# Substitutions in a minibinder against a Burkholderia Fis family transcriptional regulator

Target sequence: MDQVRSLSLKHHLALAALDTGRGDIATIVILSNVLQLSVYLDVSGDLELFRRSEVALDECVARAGQGGPWMLTDDERTALKTLVVAHDRQLATVPTHRYLDALERAQRANTLDFRVPAHSQG

Starting binder sequence: SFMELFRELLPILSKVRTEKEVEEVLDYLKKKGITLAYATFKAMAQEKREQRKLFGLGSPDDFAQ

Structure prediction before any mutation:
Amino acid sequence: MDQVRSLSLKHHLALAALDTGRGDIATIVILSNVLQLSVYLDVSGDLELFRRSEVALDECVARAGQGGPWMLTDDERTALKTLVVAHDRQLATVPTHRYLDALERAQRANTLDFRVPAHSQG
Amino acid sequence: SFMELFRELLPILSKVRTEKEVEEVLDYLKKKGITLAYATFKAMAQEKREQRKLFGLGSPDDFAQ
């Protein structure tokens, strides 16, 4: 069984856990990593998807930290499902060496372009 | 936010190898006004390890004392 199918299954199971109230912080971490890698691998420029996904993860953690269940709202589920599906396309099309490079970039620094100060990247 | 903290911690997830080092990171964050649960940090480190293992990259000893 290849790495692509193994990762995709892991990511969708994480979504299912949050959808049924069976998630935990480890579930959130799995999806947080998907978000970071998806940004590093992105060629579409659809920054709104990534922003909505980040908000979804932050809000879920905030609610759980206040004693609420580990569950997604409908809007959060839609955003994270869209993210995971988009990442599936990245997994299917990106050469392994580029995926490994993205893993190392995530380890080194913040690489979200919209956080770069004015005029160097736009 | 959680995602901002997650991104800030990415560079050190593979560098912290022992329970004592985890405690030192958590204490440092607390001095900066940031509270992070031990279980949360361990989940971050464990996901990094599992992902690297899937691609055949070596995994450092995790949390050996």
């Amino acid at each position: 069984m290849d790495q692509v199918r193994s990762l995709s299954l892991k990511h969708h199971l994480a979504l299912a856990a949050l959808d049924t109230g069976r998630g935990d912080i480890a579930t959130i971490v799995i999806l947080s990593n998907v978000l970071q890698l998806s940004v590093y691998l992105d060629v579409s420029g659809d920054l709104e998807l990534f922003r909505r996904s980040e908000v979804a993860l932050d809000e879920c953690v905030a609610r759980a930290g206040q004693g609420g269940p580990w569950m997604l709202t409908d809007d959060e589920r839609t955003a994270l499902k869209t993210l995971v599906v988009a990442h599936d396309r990245q997994l299917a099309t990106v050469p392994t060496h580029r995926y490994l490079d993205a893993l190392e970039r995530a380890q080194r620094a913040n690489t979200l372009d919209f956080r770069v100060p004015a005029h160097s990247q736009g | 936010s959680f995602m901002e903290l997650f991104r800030e911690l990415l560079p050190i997830l593979s560098k912290v190898r022992t329970e004592k080092e985890v405690e030192e990171v958590l204490d440092y964050l607390k001095k900066k006004g940031i509270t992070l649960a031990y279980a949360t940090f361990k989940a971050m480190a464990q996901e990094k390890r599992e992902q690297r293992k899937l691609f055949g990259l070596g995994s450092p000893d995790d949390f050996a004392q």

All structures and binding outcomes described here are computed, and none has been measured.

1. What does L10Y+L57N do to the starting binder? It brings a large predicted loss. In the binder's first helix, L10 rests against target Q36 and A106, whereas tyrosine meets target N33 instead. In the binder's tail loop, asparagine gives up L57's contact with target L100. Either substitution could be responsible, and the starting design remains the incumbent.

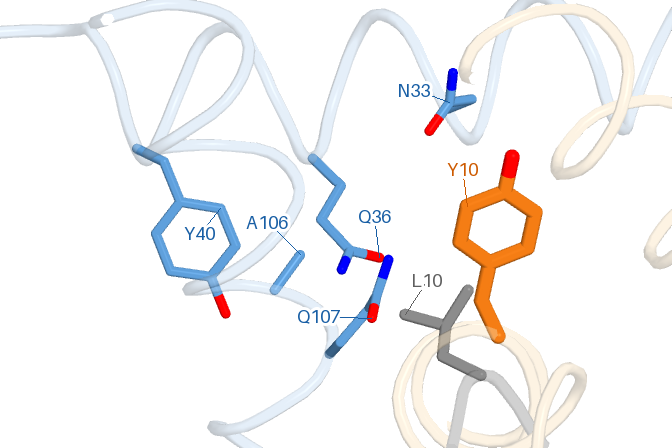
L10Y near target N33, Q36 and A106, with the old side chain gray, the new one orange and target residues blue. Here and below, any dashes link polar atoms that lie close in one sampled model; some don't hold up in repeat predictions, and the text doesn't count them.

2. How does M3Y fare? It comes out far behind in the prediction. Binder M3 nestles among target S32, L35, E54, L57 and D58, and its backbone hydrogen-bonds to that aspartate. With tyrosine, the binder cannot be placed reliably, perhaps because a broad, rigid ring fits poorly where a flexible chain lay.

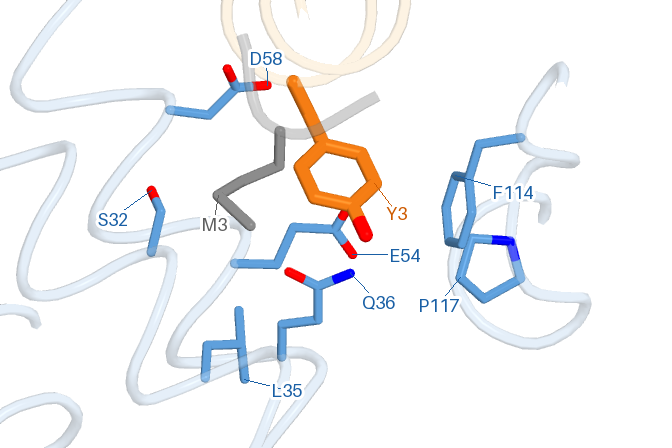
M3Y with target S32, L35, E54 and D58.

3. What happens with L57N alone? The binder is predicted to bind much more weakly, and its position becomes uncertain. Binder L57 lies against target L100, a hydrophobic pairing that a polar amide probably cannot replace. This substitution could account for the first round's loss, leaving the effect of L10Y unknown.

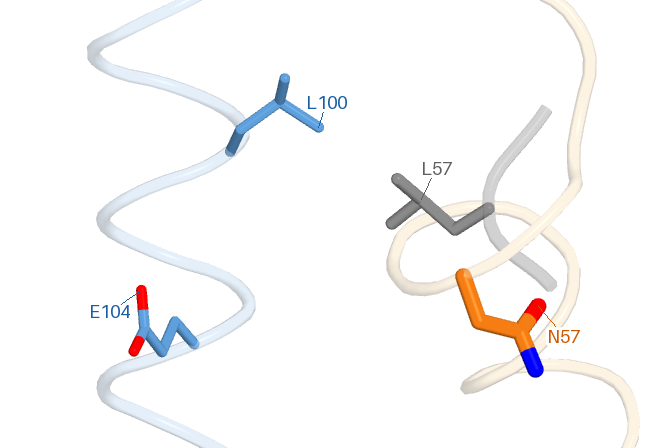
L57N beside target L100 and E104.

4. Where does M3S leave the design? Far behind in the prediction, with no dependable model of the complex. Serine is short and polar, so it presumably cannot reach target L35 and L57 as methionine does. Taken with tyrosine, this suggests that both shape and hydrophobicity matter here.

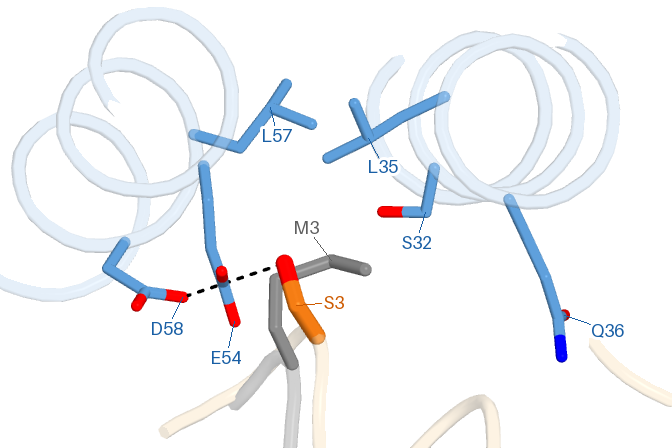
M3S among target S32, L35, L57 and D58.

5. What comes of E4K+Q51E? A predicted gain, and the pair is carried forward. Binder E4 has no lasting target contact, while lysine just grazes target E54, whose charge it may complement. In the binder's third helix, glutamate keeps Q51's hydrogen bond to target N33 and its contact with target L103. These small differences do not clearly explain the gain, and neither substitution can be credited alone.

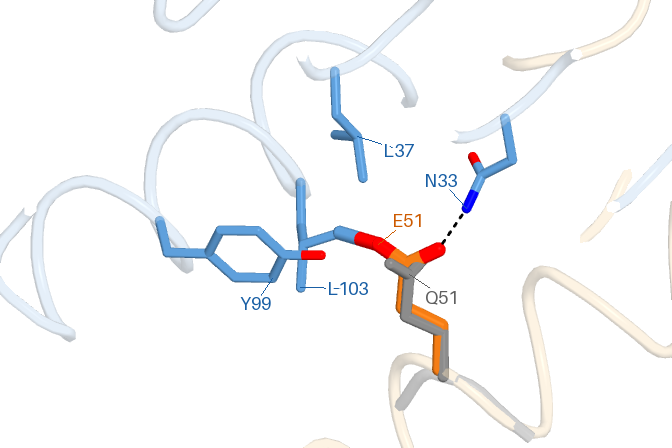
Q51E with target N33, Y99 and L103.

6. Does T35D change anything? Yes, the design is predicted to bind much more tightly and becomes the incumbent. Neither side chain at this third-helix position makes steady contact with the target, yet the binder shifts. Its F6 now touches target Q36, its R7 hydrogen-bonds to that glutamine, and its L10 trades target A106 for Q107, while its S1 loses a hydrogen bond to target D58. The effect appears indirect, and the contacts do not reveal its cause.

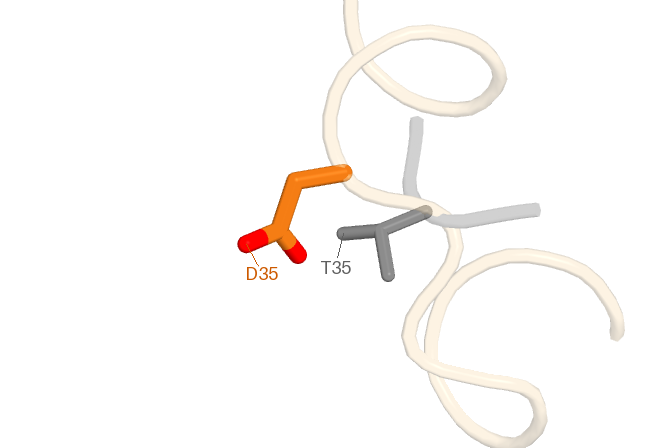
T35D, with the old binder overlaid on the new pose and no target residue near enough to draw.

7. What is the effect of A43M? A large predicted loss. Binder A43, in the third helix, sits against target A26 and V29, and the methionine variant finds no convincing placement. Alanine lets helices approach closely, so a longer chain may wedge them apart.

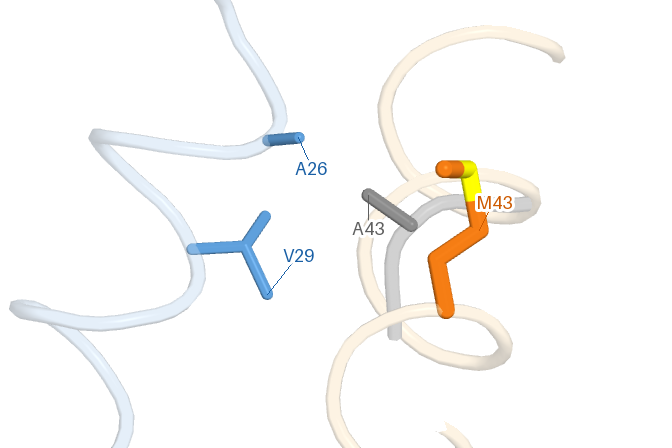
A43M overlaid on the earlier pose, beside target A26 and V29.

8. How does M3L+L10Q compare with the incumbent? It is about level in the prediction and is not kept. Leucine retains methionine's contacts with target E54, L57 and D58, including the backbone hydrogen bond, but not those with target S32 and L35. Binder Q10 still touches target Q107 and hydrogen-bonds to target Q36, which binder R7 releases. Both substitutions seem tolerable, although one could be offsetting the other.

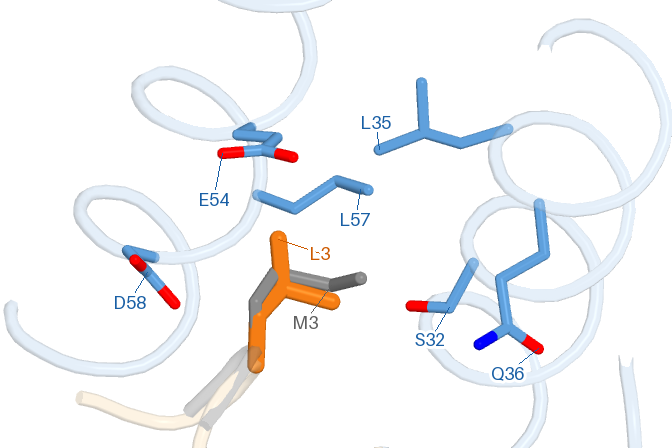
M3L among target L35, E54, L57 and D58.

9. What about L10N+L36K? This pair comes out far behind in the prediction, with no trustworthy bound arrangement. In the incumbent, binder L10 touches target Q36 and Q107, and binder L36, in the third helix, covers target I25 and V61. A charge against that hydrophobic pair is plausibly costly, but this round cannot separate the substitutions.

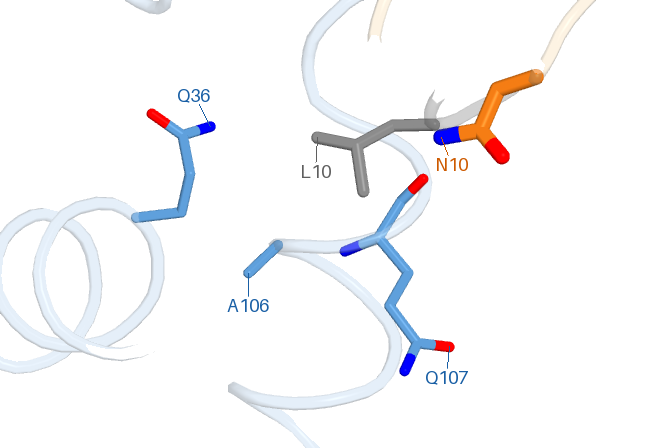
L10N overlaid on the earlier pose, near target Q36, A106 and Q107.

10. How does the binder respond to M3V+L36Q? It is predicted to bind far more weakly, and where it sits is unclear. Valine is shorter than methionine and less suited to a helix, while glutamine offers a polar group to target I25 and V61. Either could disturb hydrophobic packing.

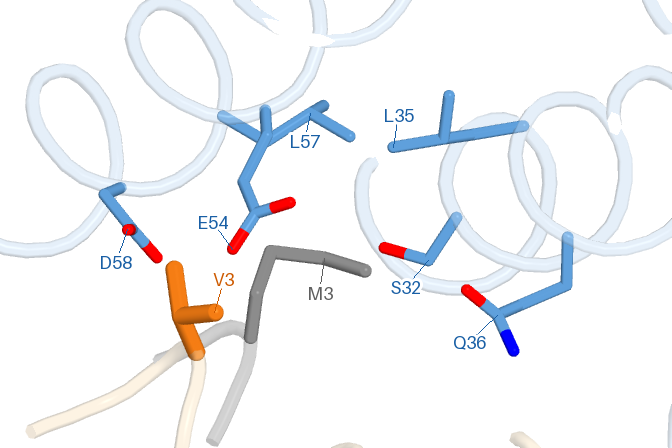
M3V overlaid on the earlier pose, with target L35, L57 and D58.

11. What follows from K4E+E51Q, which reverses round 5? Predicted binding is essentially unchanged, so the incumbent keeps K4 and E51. Binder E4 hydrogen-bonds to target S120, while binder Q51 only brushes target L103 and Q107. Elsewhere, binder K48 gains a hydrogen bond to target Q107, and binder E50 a salt bridge to target K10. With T35D present, the earlier pair appears dispensable.

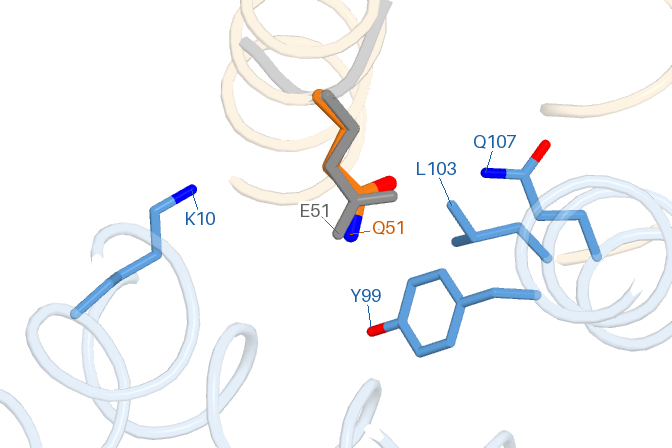
E51Q near target Y99, L103 and Q107.

12. Where does F2H+M3T land? Far behind the incumbent in the prediction. Binder F2 lies on target I25, I28 and V61, and histidine loses the first of these. Threonine's packing shrinks to target E54. The binder shifts, yet both backbone hydrogen bonds to target D58 survive, suggesting that they cannot make up for lost hydrophobic contact.

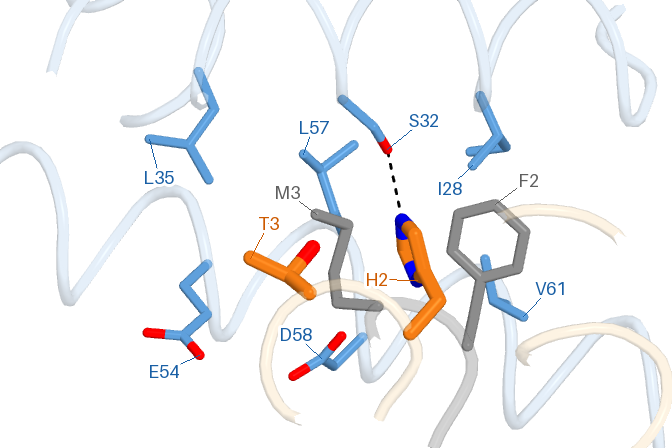
F2H+M3T with target I28, E54, D58 and V61.

13. What does F2S do by itself? It produces a large predicted loss. Serine adds a hydrogen bond to target D58 and still touches target V61, but leaves target I25 and I28. Binder F6 and R7 also part from target Q36. The added polar bond is apparently a poor exchange for a ring covering hydrophobic side chains.

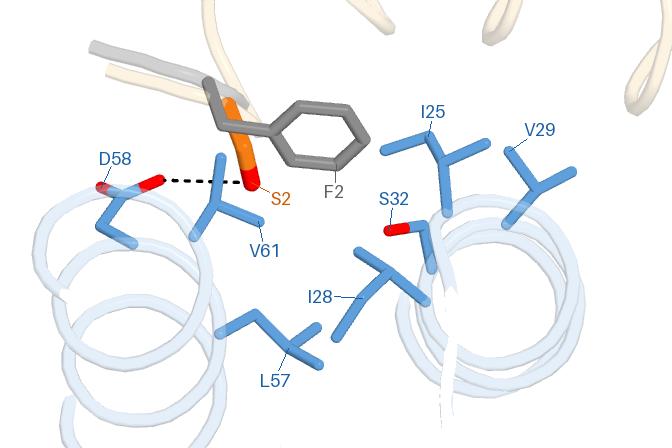
F2S beside target I25, I28, D58 and V61.

14. How does F6D+E50S turn out? It is predicted to bind more weakly. Binder F6 spreads across target S32, N33 and Q36, whereas aspartate only hydrogen-bonds to the serine. Binder position 50 merely skims target K10 before and after, so the missing ring is the likelier cause, though it is not isolated here.

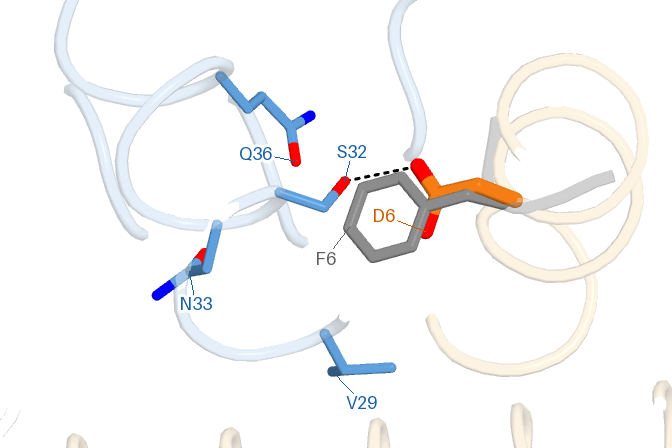
F6D with target S32, N33 and Q36.

15. And F6Y+L10N? The prediction is roughly a tie, and the incumbent stays. Tyrosine keeps a ring against target S32 and hydrogen-bonds to the backbone of target N33. Asparagine touches target Q107 and hydrogen-bonds to target Q36 as binder R7 lets go. Its acceptance here points toward L36K as the problem in round 9, without proving it.

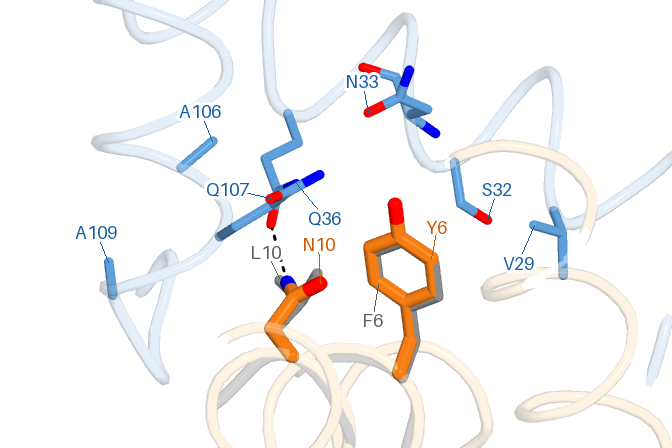
F6Y+L10N near target S32, N33, Q36 and Q107.

16. What results from F6G? A predicted loss. Glycine makes no lasting target contact, and binder R7 and L10 also lose touch with target Q36. This supports a role for the ring, although glycine may also loosen the first helix.

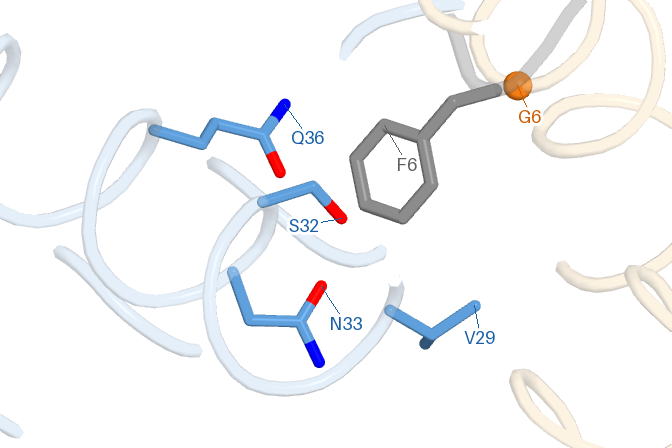
F6G beside target S32, N33 and Q36.

The best design overall is the incumbent from round 6, which carries E4K+T35D+Q51E and is predicted to bind much more tightly than the starting binder.

Final binder sequence: SFMKLFRELLPILSKVRTEKEVEEVLDYLKKKGIDLAYATFKAMAQEKREERKLFGLGSPDDFAQ

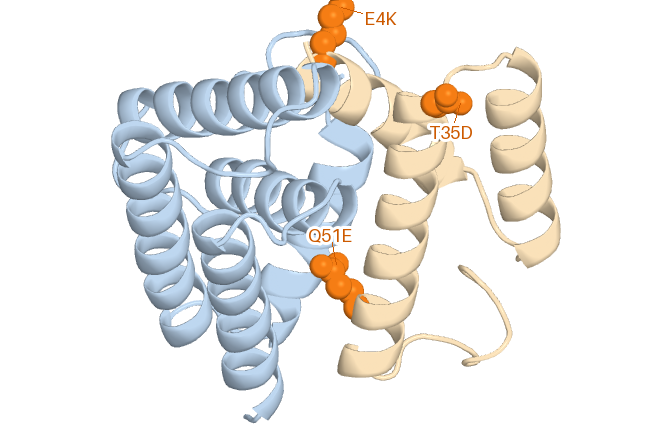
The whole final complex, with the target pale blue, the binder pale orange and the side chains of E4K+T35D+Q51E as orange spheres.

Against this target, the predictions favor well-fitted hydrophobic side chains. In the binder's first helix, that means phenylalanine at position 2 over target I25, I28 and V61, methionine or possibly leucine at 3 beside target L57, and an aromatic ring at 6 against target S32. Binder position 10 accepts leucine or, in the pairs that tied, an amide that bonds to target Q36.

Further along the binder, the predictions favor aspartate at 35 despite its lack of direct contact, probably leucine at 36, a small residue at 43, and leucine at 57 against target L100. The modelled interface also includes salt bridges from binder R7 and E47 to target E54 and K10 respectively, and packing of binder L54 and F55 around target L7, though no round tests these positions. The predictions argue against small polar residues at binder positions 2 and 3, tyrosine at 3, removing the ring at 6, bulk at 43, and polar replacements at 57 and probably 36.